# Trial by trial: a nanobody against a Chryseolinea DUF4843 protein

The target, a DUF4843 domain-containing protein from Chryseolinea (possibly a single domain of it): MKRTLTYLAVTLLSAMIISACKKDDDETYNCPISLSTKAPADGLVVYSVTLESGAGVANLITYQGTSGKVTLNNPDLPFHVTIDVKTDDIISIATNVTAMHGKIAVGYAFSDPGGVVPEVDTQYCEN

The starting nanobody, numbered sequentially rather than by an antibody scheme: EVQLVESGGGVVQPGGSLRLSCVASRIDFILLLVAWYRQTPGNQRDWLATISDEKRNRYADSVKGRFTVSRDNAKNTVYLQMNSLRPEDTALYYCRDFVYLYWGQGTLVTVSS

Modelled complex:
Amino acid sequence: MKRTLTYLAVTLLSAMIISACKKDDDETYNCPISLSTKAPADGLVVYSVTLESGAGVANLITYQGTSGKVTLNNPDLPFHVTIDVKTDDIISIATNVTAMHGKIAVGYAFSDPGGVVPEVDTQYCEN
Amino acid sequence: EVQLVESGGGVVQPGGSLRLSCVASRIDFILLLVAWYRQTPGNQRDWLATISDEKRNRYADSVKGRFTVSRDNAKNTVYLQMNSLRPEDTALYYCRDFVYLYWGQGTLVTVSS
């Protein structure tokens, strides 16, 4: 919404323009989603980006691999990869995803030996 | 709601073998990261093994060398092969999905003469 109000007549015209722009926003919705934590123990982590309903794409996926960050341009969905981690290793996934009347889930899931507290986080991009 | 379903439990003599299976109740639910646990009455569930959809795995020291976790991605099924079974392996065995944190109902393994 524009903060600048010059005149009442301009405000009415701006509202009509804003309504047209809001319709375009409903066709796609772009979400930068970043999740990170530290591994609470030695174990396995799965990074995932999935299309749970409707349509959508991943424009960019960057995840913490065993030898550093890995960046994927326009990878196909669903995406998942499993990484071995040690206590205090970085667990990190950063994405740019676009929903196209859809629901995209971005997340990580850690599984440790011995039933220590799980580290799970998932965020959604949805329109 | 999704449930995990374990099967393959039963009664076996010491030294014997069993293979457990874990599947999801919904065919569209993909098992990505699954662990096996066991539980005796009055105790917490003990972690045994973990496997991913890429077949990476880890084992508890207590079962390493005797138990093998594996999977068939075409069947979306995770297995626990248990060899050289001992009476102390008698327990209710569970699989758990770590992406959505679902549990199975458990399958009973009894190792006795």

All structures and binding changes described here were predicted by computation, not observed in experiments.

## Trial 1: Aspartate 53 to glutamate

Mutating the binder's aspartate 53 to glutamate made no appreciable difference to the prediction. This CDR2 mutation kept the negative charge and lengthened the side chain by one carbon. Neither version could be placed reliably on the target, so there were no contacts to compare. The starting design remained the running best.

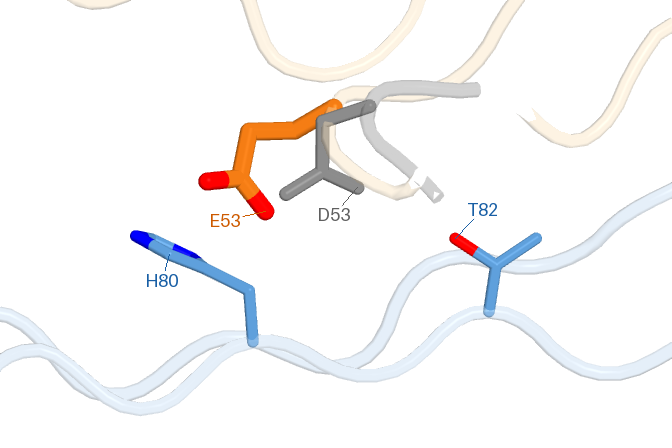
Aspartate 53 to glutamate near the target's His80 and Thr82, with the old side chain in gray, the new one in orange and target residues in blue. Here and below, any dashes link polar atoms that lie close in one sampled model; only those that persist from model to model count as bonds in the text.

## Trial 2: Arginine 58 to lysine

With the binder's arginine 58 changed to lysine, the design was predicted to bind more tightly and became the running best. It now had a well-defined pose, in which Lys58 of CDR2 lay against the target's Gly43 and Leu44 and formed a salt bridge with its Asp84. Arginine is also positive, so the slimmer tip of lysine may simply have fitted this spot better.

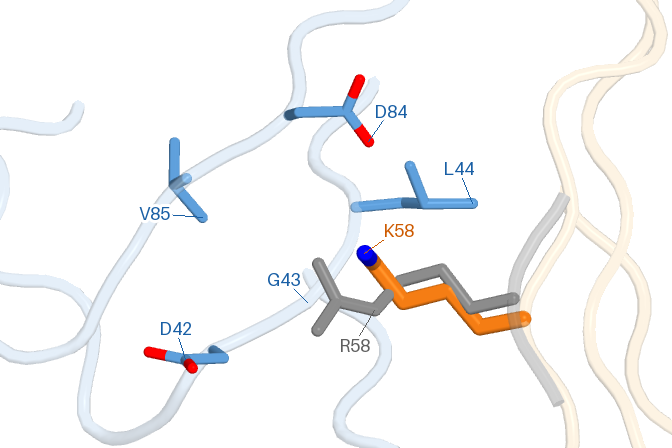
Arginine 58 to lysine, with the target's Gly43, Leu44 and Asp84.

## Trial 3: Arginine 96 to tyrosine

Changing the binder's arginine 96 to tyrosine, in CDR3, had a negative predicted effect. Arg96 had only grazed the target's Pro118, yet with tyrosine the pose became uncertain. So light a contact hardly explained the loss, though a rigid ring may have been harder to accommodate than a flexible, charged chain. Arg96 stayed.

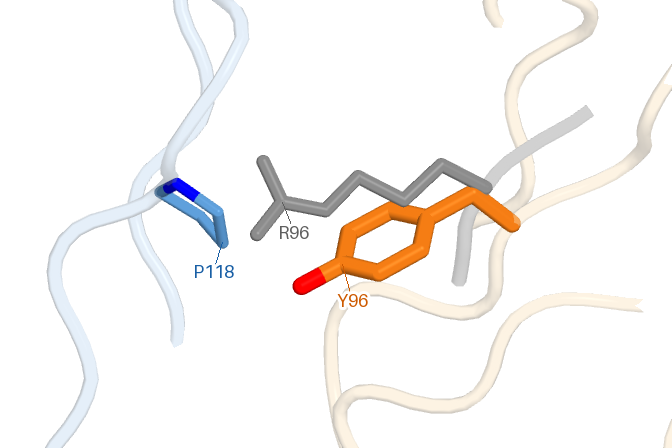
Arginine 96 to tyrosine, with the target's Pro118.

## Trial 4: Tyrosine 100 to alanine

The binder's tyrosine 100 to alanine mutation came out level in the prediction and was not kept. The CDR3 ring had just brushed the target's Glu52, and alanine made no lasting contact. Elsewhere, the binder's Trp47 settled against the target's Gly114, while its Lys58 lost the salt bridge to the target's Asp84. The ring apparently contributed little at this stage, or these shifts offset each other.

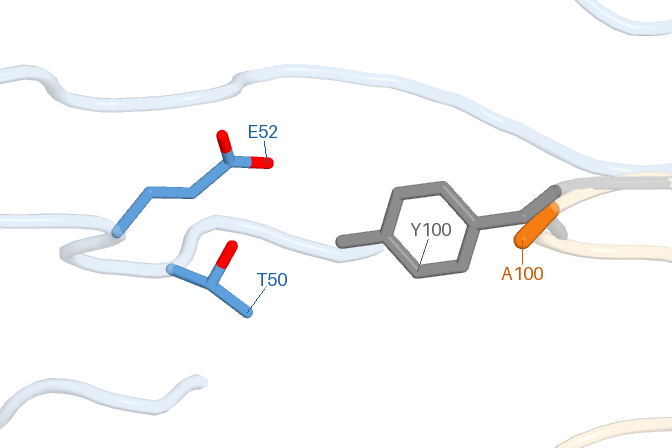
Tyrosine 100 to alanine, with the target's Thr50 and Glu52.

## Trial 5: Aspartate 53 to glutamate and glutamate 54 to tyrosine

Two CDR2 mutations together, aspartate 53 to glutamate and glutamate 54 to tyrosine, were strongly disfavored by the calculation and were dropped. The binder's Asp53 had hydrogen-bonded to the target's His80, and its Glu54 had rested on the target's Val81 and bonded to the backbone of Thr82. The variant had no dependable pose. Neither mutation could be blamed alone, since the earlier neutral result for Glu53 came from a design that itself lacked a settled pose.

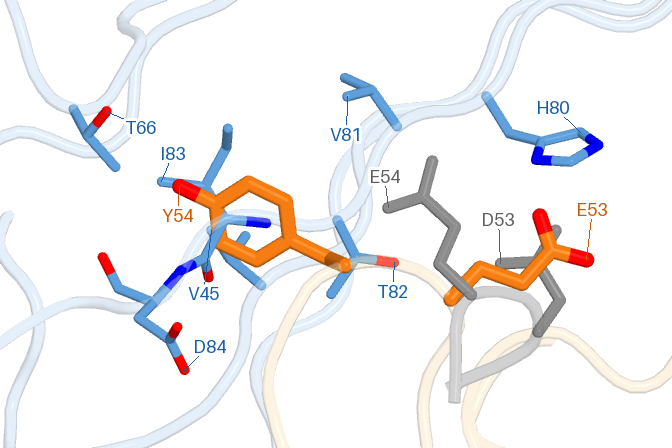
Aspartate 53 to glutamate and glutamate 54 to tyrosine, laid onto the earlier design's pose, with the target's His80, Val81 and Thr82.

## Trial 6: Arginine 56 to glutamate

The variant carrying arginine 56 to glutamate underperformed in silico. In the binder's CDR2, Arg56 had lain across the target's Leu44 and Thr82 and formed a salt bridge with its Asp84. Glutamate left the placement of the nanobody in doubt, plausibly because it brought a negative charge close to that aspartate. The running best was unchanged.

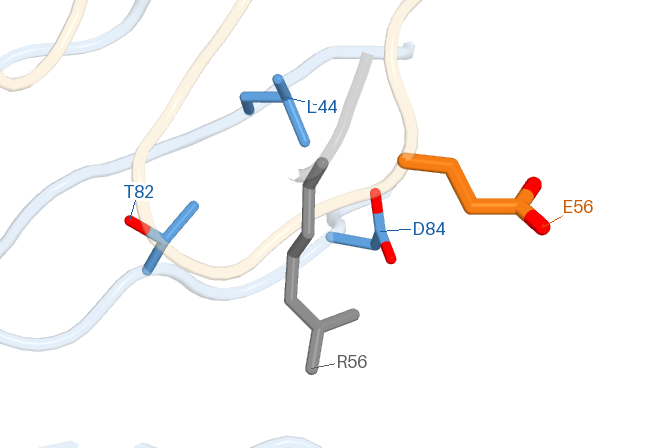
Arginine 56 to glutamate, laid onto the earlier design's pose, with the target's Leu44, Thr82 and Asp84.

## Trial 7: Arginine 56 to histidine and phenylalanine 98 to asparagine

Paired in the binder, arginine 56 to histidine and phenylalanine 98 to asparagine came out ahead in the prediction, giving a new running best. His56 still covered the target's Leu44 and Thr82, but traded the Asp84 salt bridge for a hydrogen bond to the Thr82 backbone. In CDR3, Phe98 had leaned on the target's Ser111 and Pro118, whereas Asn98 hydrogen-bonded to Ser111.

The binder's framework also engaged a target loop: Tyr37 bonded to the backbone of Gly114, and Trp47 bonded to the backbone of Pro113 while pressing against Gly114. Meanwhile, the binder's Asp53 and Glu54 lost their hydrogen bonds, and its Lys58 left the target's Gly43. The gain may have reflected this wider reseating, and neither mutation could be credited separately.

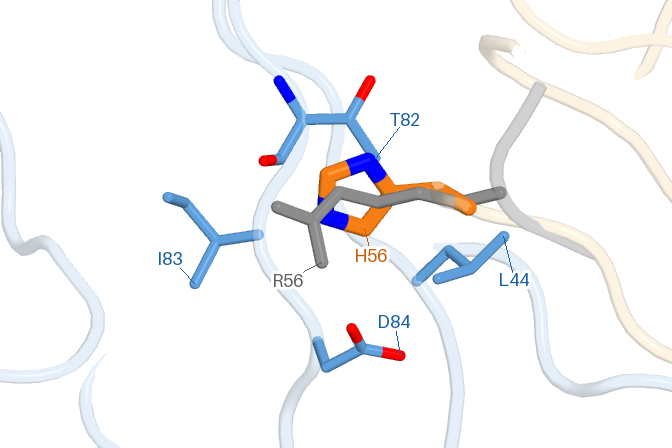
Arginine 56 to histidine, with the target's Leu44, Thr82 and Asp84.

## Trial 8: Lysine 58 to phenylalanine

Turning the binder's lysine 58 to phenylalanine gave a design predicted to bind more weakly, so lysine was retained. The ring kept the contact with the target's Pro113 and added one with Leu44, but could not form a salt bridge with Asp84. The binder's Asp53 regained its bond to the target's His80, while its Leu33, Tyr37 and Ser52 each lost an interaction. The position seemed to suit a slender, positive side chain better than a hydrophobic ring.

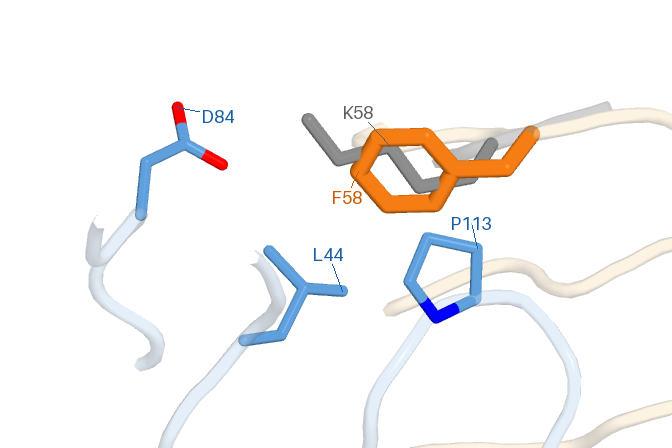
Lysine 58 to phenylalanine, with the target's Leu44, Asp84 and Pro113.

## Trial 9: Histidine 56 to serine

The predicted effect of the binder's histidine 56 to serine mutation was strongly negative, and His56 stayed. Serine scarcely reached the target's Leu44 and Thr82 and lacked the hydrogen bond to the Thr82 backbone. Although the binder's Asp53 gained contact with the target's His80, its Tyr37, Trp47 and Thr50 all lost interactions with the target's Pro113 and Gly114. Taken with the arginine and glutamate results, this suggested that position 56 needed enough bulk to cover the surface, without a negative charge.

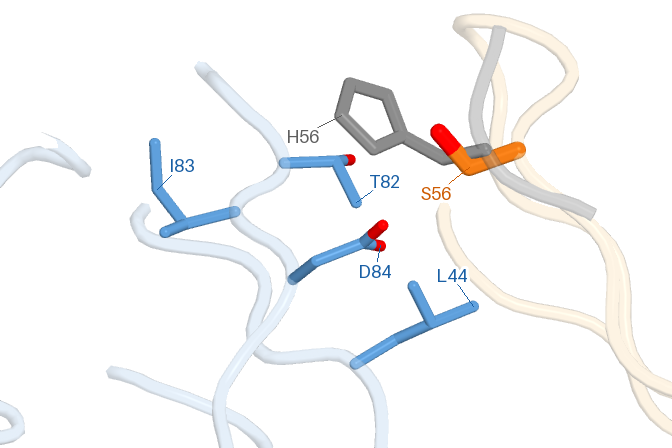
Histidine 56 to serine, with the target's Leu44, Thr82 and Asp84.

## Trial 10: Arginine 96 to lysine

The calculation neither favored nor disfavored the binder's arginine 96 to lysine mutation, and the running best stood. Arg96 had by now formed a hydrogen bond to the backbone of the target's Gly115, which lysine only skimmed. The binder's Leu32 and Lys58 also slipped off the target's Val46 and Pro113, respectively. Since lysine was tolerated and tyrosine had not been, a flexible, positive side chain may have mattered more than that particular bond.

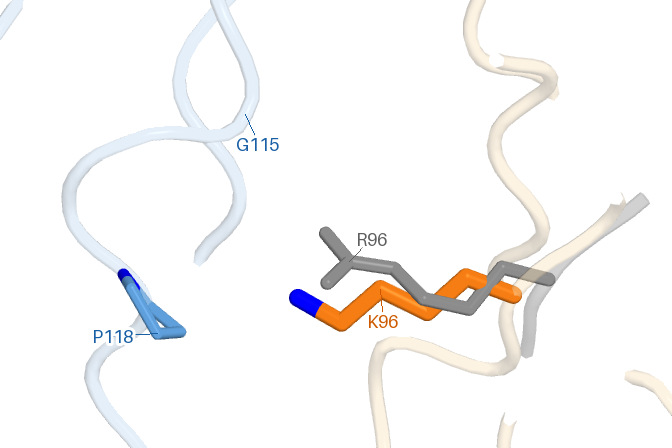
Arginine 96 to lysine, with the target's Gly115 and Pro118.

## Trial 11: Serine 52 to arginine

With serine 52 to arginine in its CDR2, the binder came out far behind in the prediction. Ser52 had sat directly against the target's Thr82 and hydrogen-bonded to it. With arginine, no trustworthy pose emerged, probably because so close an approach left no room for a long side chain. The mutation was discarded.

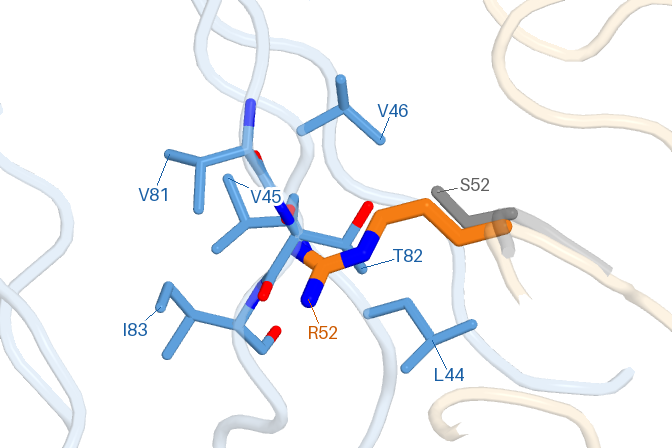
Serine 52 to arginine, laid onto the earlier design's pose, with the target's Leu44, Val46 and Thr82.

## Trial 12: Serine 52 to asparagine and arginine 96 to tyrosine

A binder combining serine 52 to asparagine with arginine 96 to tyrosine underperformed by a wide margin in silico and was set aside. The original residues had hydrogen-bonded to the target's Thr82 and to the backbone of its Gly115, respectively, and the variant could not be positioned with confidence. Asparagine may have crowded Thr82, but Tyr96 had already been unfavorable alone in an earlier design, so the share of each was unknown.

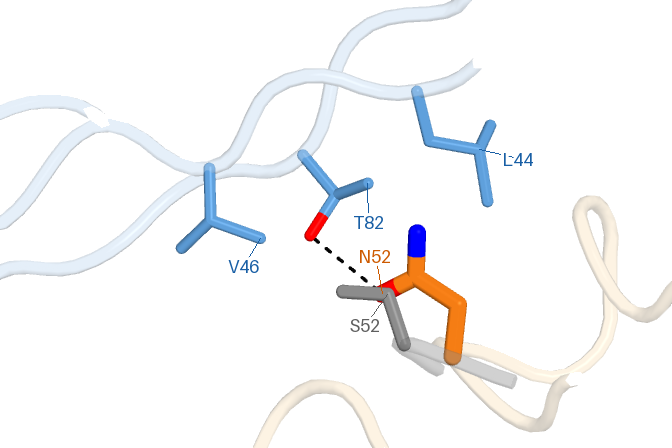
Serine 52 to asparagine, with the target's Leu44, Val46 and Thr82.

## Trial 13: Leucine 33 to phenylalanine

The binder's leucine 33 to phenylalanine mutation, in CDR1, was predicted to weaken binding greatly. Leu33 had nestled among the target's Leu44, Val46 and Ser111, on the face of its strands. Phenylalanine kept the hydrophobic character, but the pose was no longer well defined, suggesting that the ring was too large or too flat for the space. It was not carried forward.

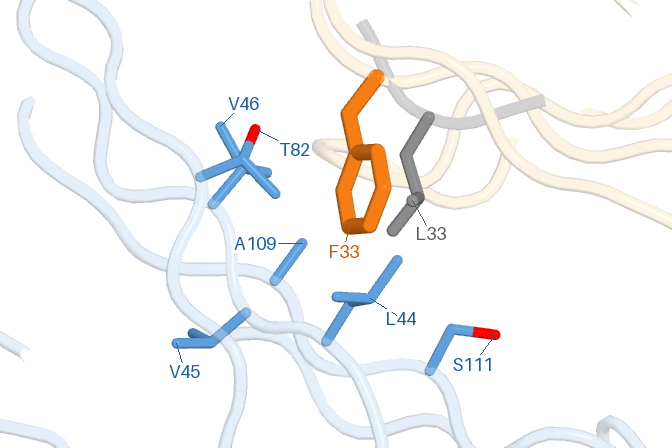
Leucine 33 to phenylalanine, with the target's Leu44, Val46 and Ser111.

## Trial 14: Valine 99 to alanine

Trimming the binder's valine 99 to alanine had a positive predicted effect, and this variant became the running best. Valine had rested on the target's Ala109, whereas alanine only grazed Ala109 and Val120. The gains appeared elsewhere: the binder's Tyr100 met the target's Val120, and its Thr50 met the target's Pro113, although its Asn98 lost the bond to the target's Ser111. The smaller residue may have let CDR3 settle so that its neighbors fitted better.

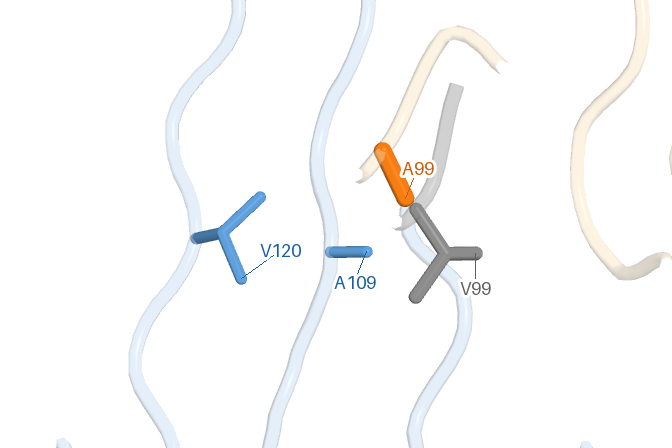
Valine 99 to alanine, with the target's Ala109 and Val120.

## Trial 15: Alanine 35 to isoleucine

The calculation disfavored the binder's alanine 35 to isoleucine mutation in CDR1, so alanine stayed. Ala35 had lightly touched the target's Pro113, while isoleucine pressed against Gly114. The binder's Asn98 gained hydrogen bonds to the target's Ser111 and Phe110 backbone, but its Tyr100 and Leu101 came away from the target's Val120 and Pro118. The added bulk seemed to shift CDR3, giving up hydrophobic contacts that the new bonds did not repay.

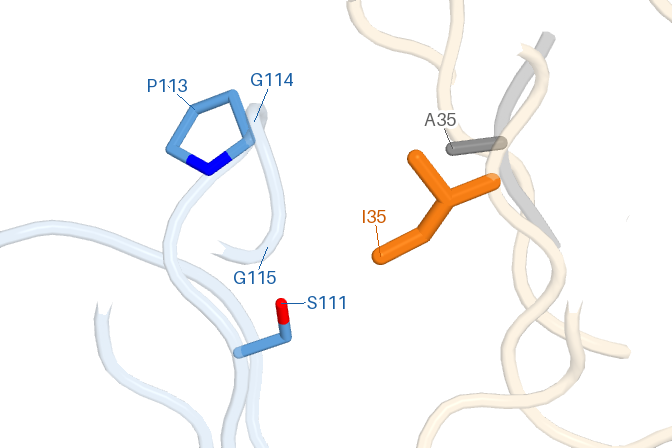
Alanine 35 to isoleucine, with the target's Ser111, Pro113 and Gly114.

## Trial 16: Leucine 33 to isoleucine

With leucine 33 to isoleucine, the binder outperformed the running best in silico and replaced it. Leu33 had been touching the target's Leu44 and Ser111. Ile33 left Leu44 and lay against Val46, Ala109, Phe110 and Ser111. The two side chains are the same size, but isoleucine branches nearer the backbone. That shape probably matched the surface better, whereas phenylalanine's extra bulk had not.

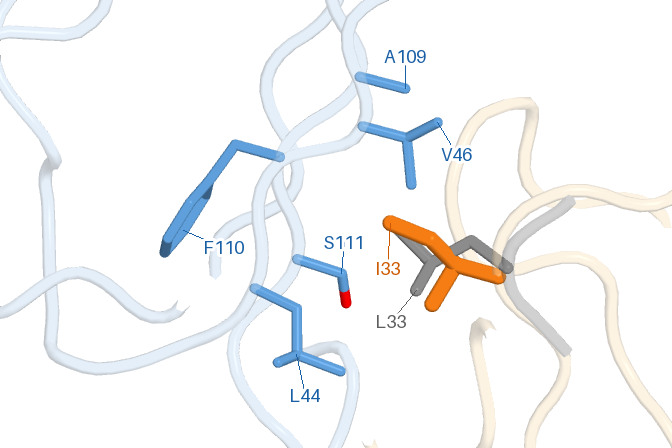
Leucine 33 to isoleucine, with the target's Leu44, Val46, Ala109, Phe110 and Ser111.

## Trial 17: Leucine 32 to asparagine

Next door in CDR1, the binder's leucine 32 to asparagine mutation came out behind in the prediction and was dropped. Leu32 had rested against the target's His80. Asparagine made only glancing contact with the target's Val46, Ser48 and Ala109. A polar amide probably offered little here, because it gave up a nonpolar contact without finding a hydrogen-bond partner.

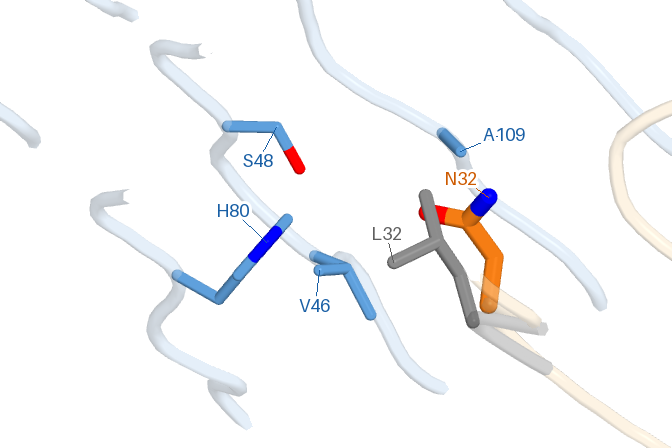
Leucine 32 to asparagine, with the target's Val46, Ser48, His80 and Ala109.

## Trial 18: Valine 34 to alanine

After the binder's valine 34 to alanine mutation, the design was predicted to bind much more weakly, and valine was kept. Neither side chain made steady contact with the target. The binder's Ile30 replaced its Leu32 against the target's His80, and its Asn98 gained hydrogen bonds to the target's Ser111 and Pro113. These shifts did not explain so large a loss, but Val34 may have supported CDR1 from within the nanobody.

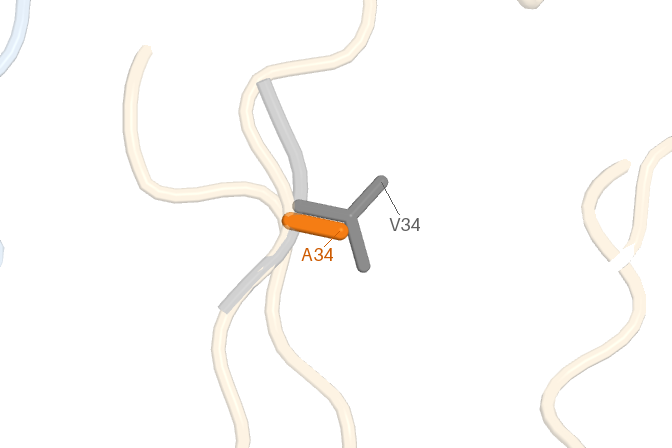
Valine 34 to alanine, with no target residue close enough to be drawn.

## Trial 19: Lysine 55 to glycine

The binder's lysine 55 to glycine mutation had a strongly negative predicted effect and was not kept. Lys55 had no persistent contact with the target, yet the variant lacked a reliable pose. The contacts offered no explanation, though glycine's flexibility may have loosened the CDR2 turn that presented the binder's Ser52 and His56.

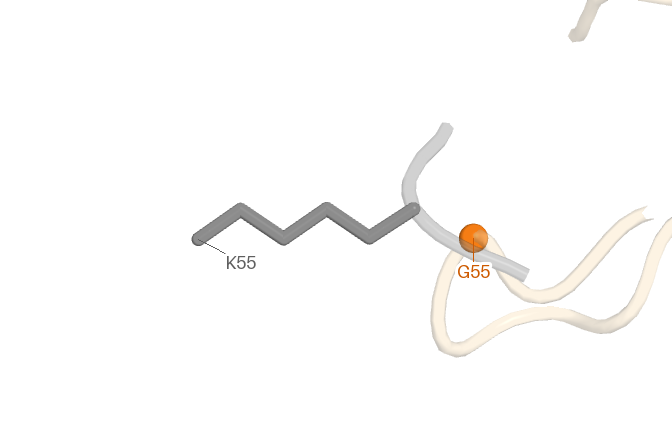
Lysine 55 to glycine, laid onto the earlier design's pose, with no target residue close enough to be drawn.

## The final design

The best design overall came from trial 16: EVQLVESGGGVVQPGGSLRLSCVASRIDFILLIVAWYRQTPGNQRDWLATISDEKHNKYADSVKGRFTVSRDNAKNTVYLQMNSLRPEDTALYYCRDNAYLYWGQGTLVTVSS

It carried leucine 33 to isoleucine, arginine 56 to histidine, lysine in place of arginine 58, phenylalanine 98 to asparagine and valine 99 to alanine. It came out far ahead of the starting design in the prediction, and its modelled interface was well defined.

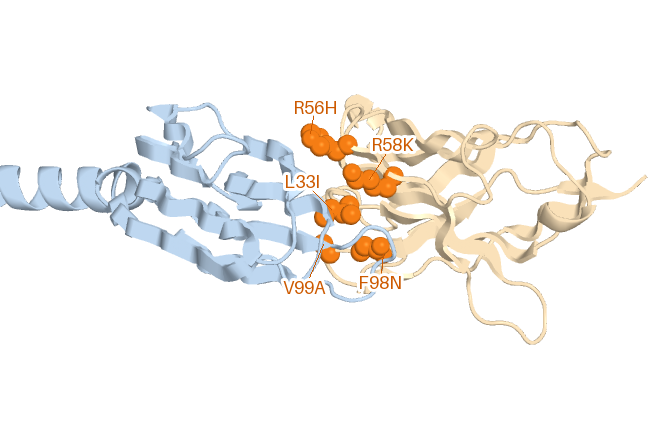
The final complex, with the target in pale blue, the binder in pale orange and the side chains that differ from the start as orange spheres.

## What the predictions favor for this target

The predictions favored a binder that covered the face of the target's strands and held the adjoining loop. On the strands, CDR1 supplied aliphatic side chains: Ile33 against the target's Val46 and Ala109 to Ser111, and Leu32 against its His80. CDR2 supplied polar ones around the target's Thr82, with a small Ser52, a hydrogen-bonding Asp53 and a His56 large enough to cover the target's Leu44 as well. The binder's Lys58 placed a positive charge at the target's Asp84.

The target's loop from Pro113 to Gly115 offered backbone hydrogen bonds to the binder's Tyr37, Trp47, Thr50 and Arg96, with lysine tolerated at position 96. In CDR3, Tyr100 lay on the target's Val120 and bonded to its Thr122, while Leu101 covered the target's Pro118. Alanine was preferred at binder positions 35 and 99, apparently leaving room for those contacts.

The calculation disfavored aromatic rings at binder positions 33, 58 and 96, added bulk at 35 and 52, asparagine at 32, and glutamate or serine at 56. It also favored leaving the binder's Val34 and Lys55 in place, even though neither made steady contact with the target.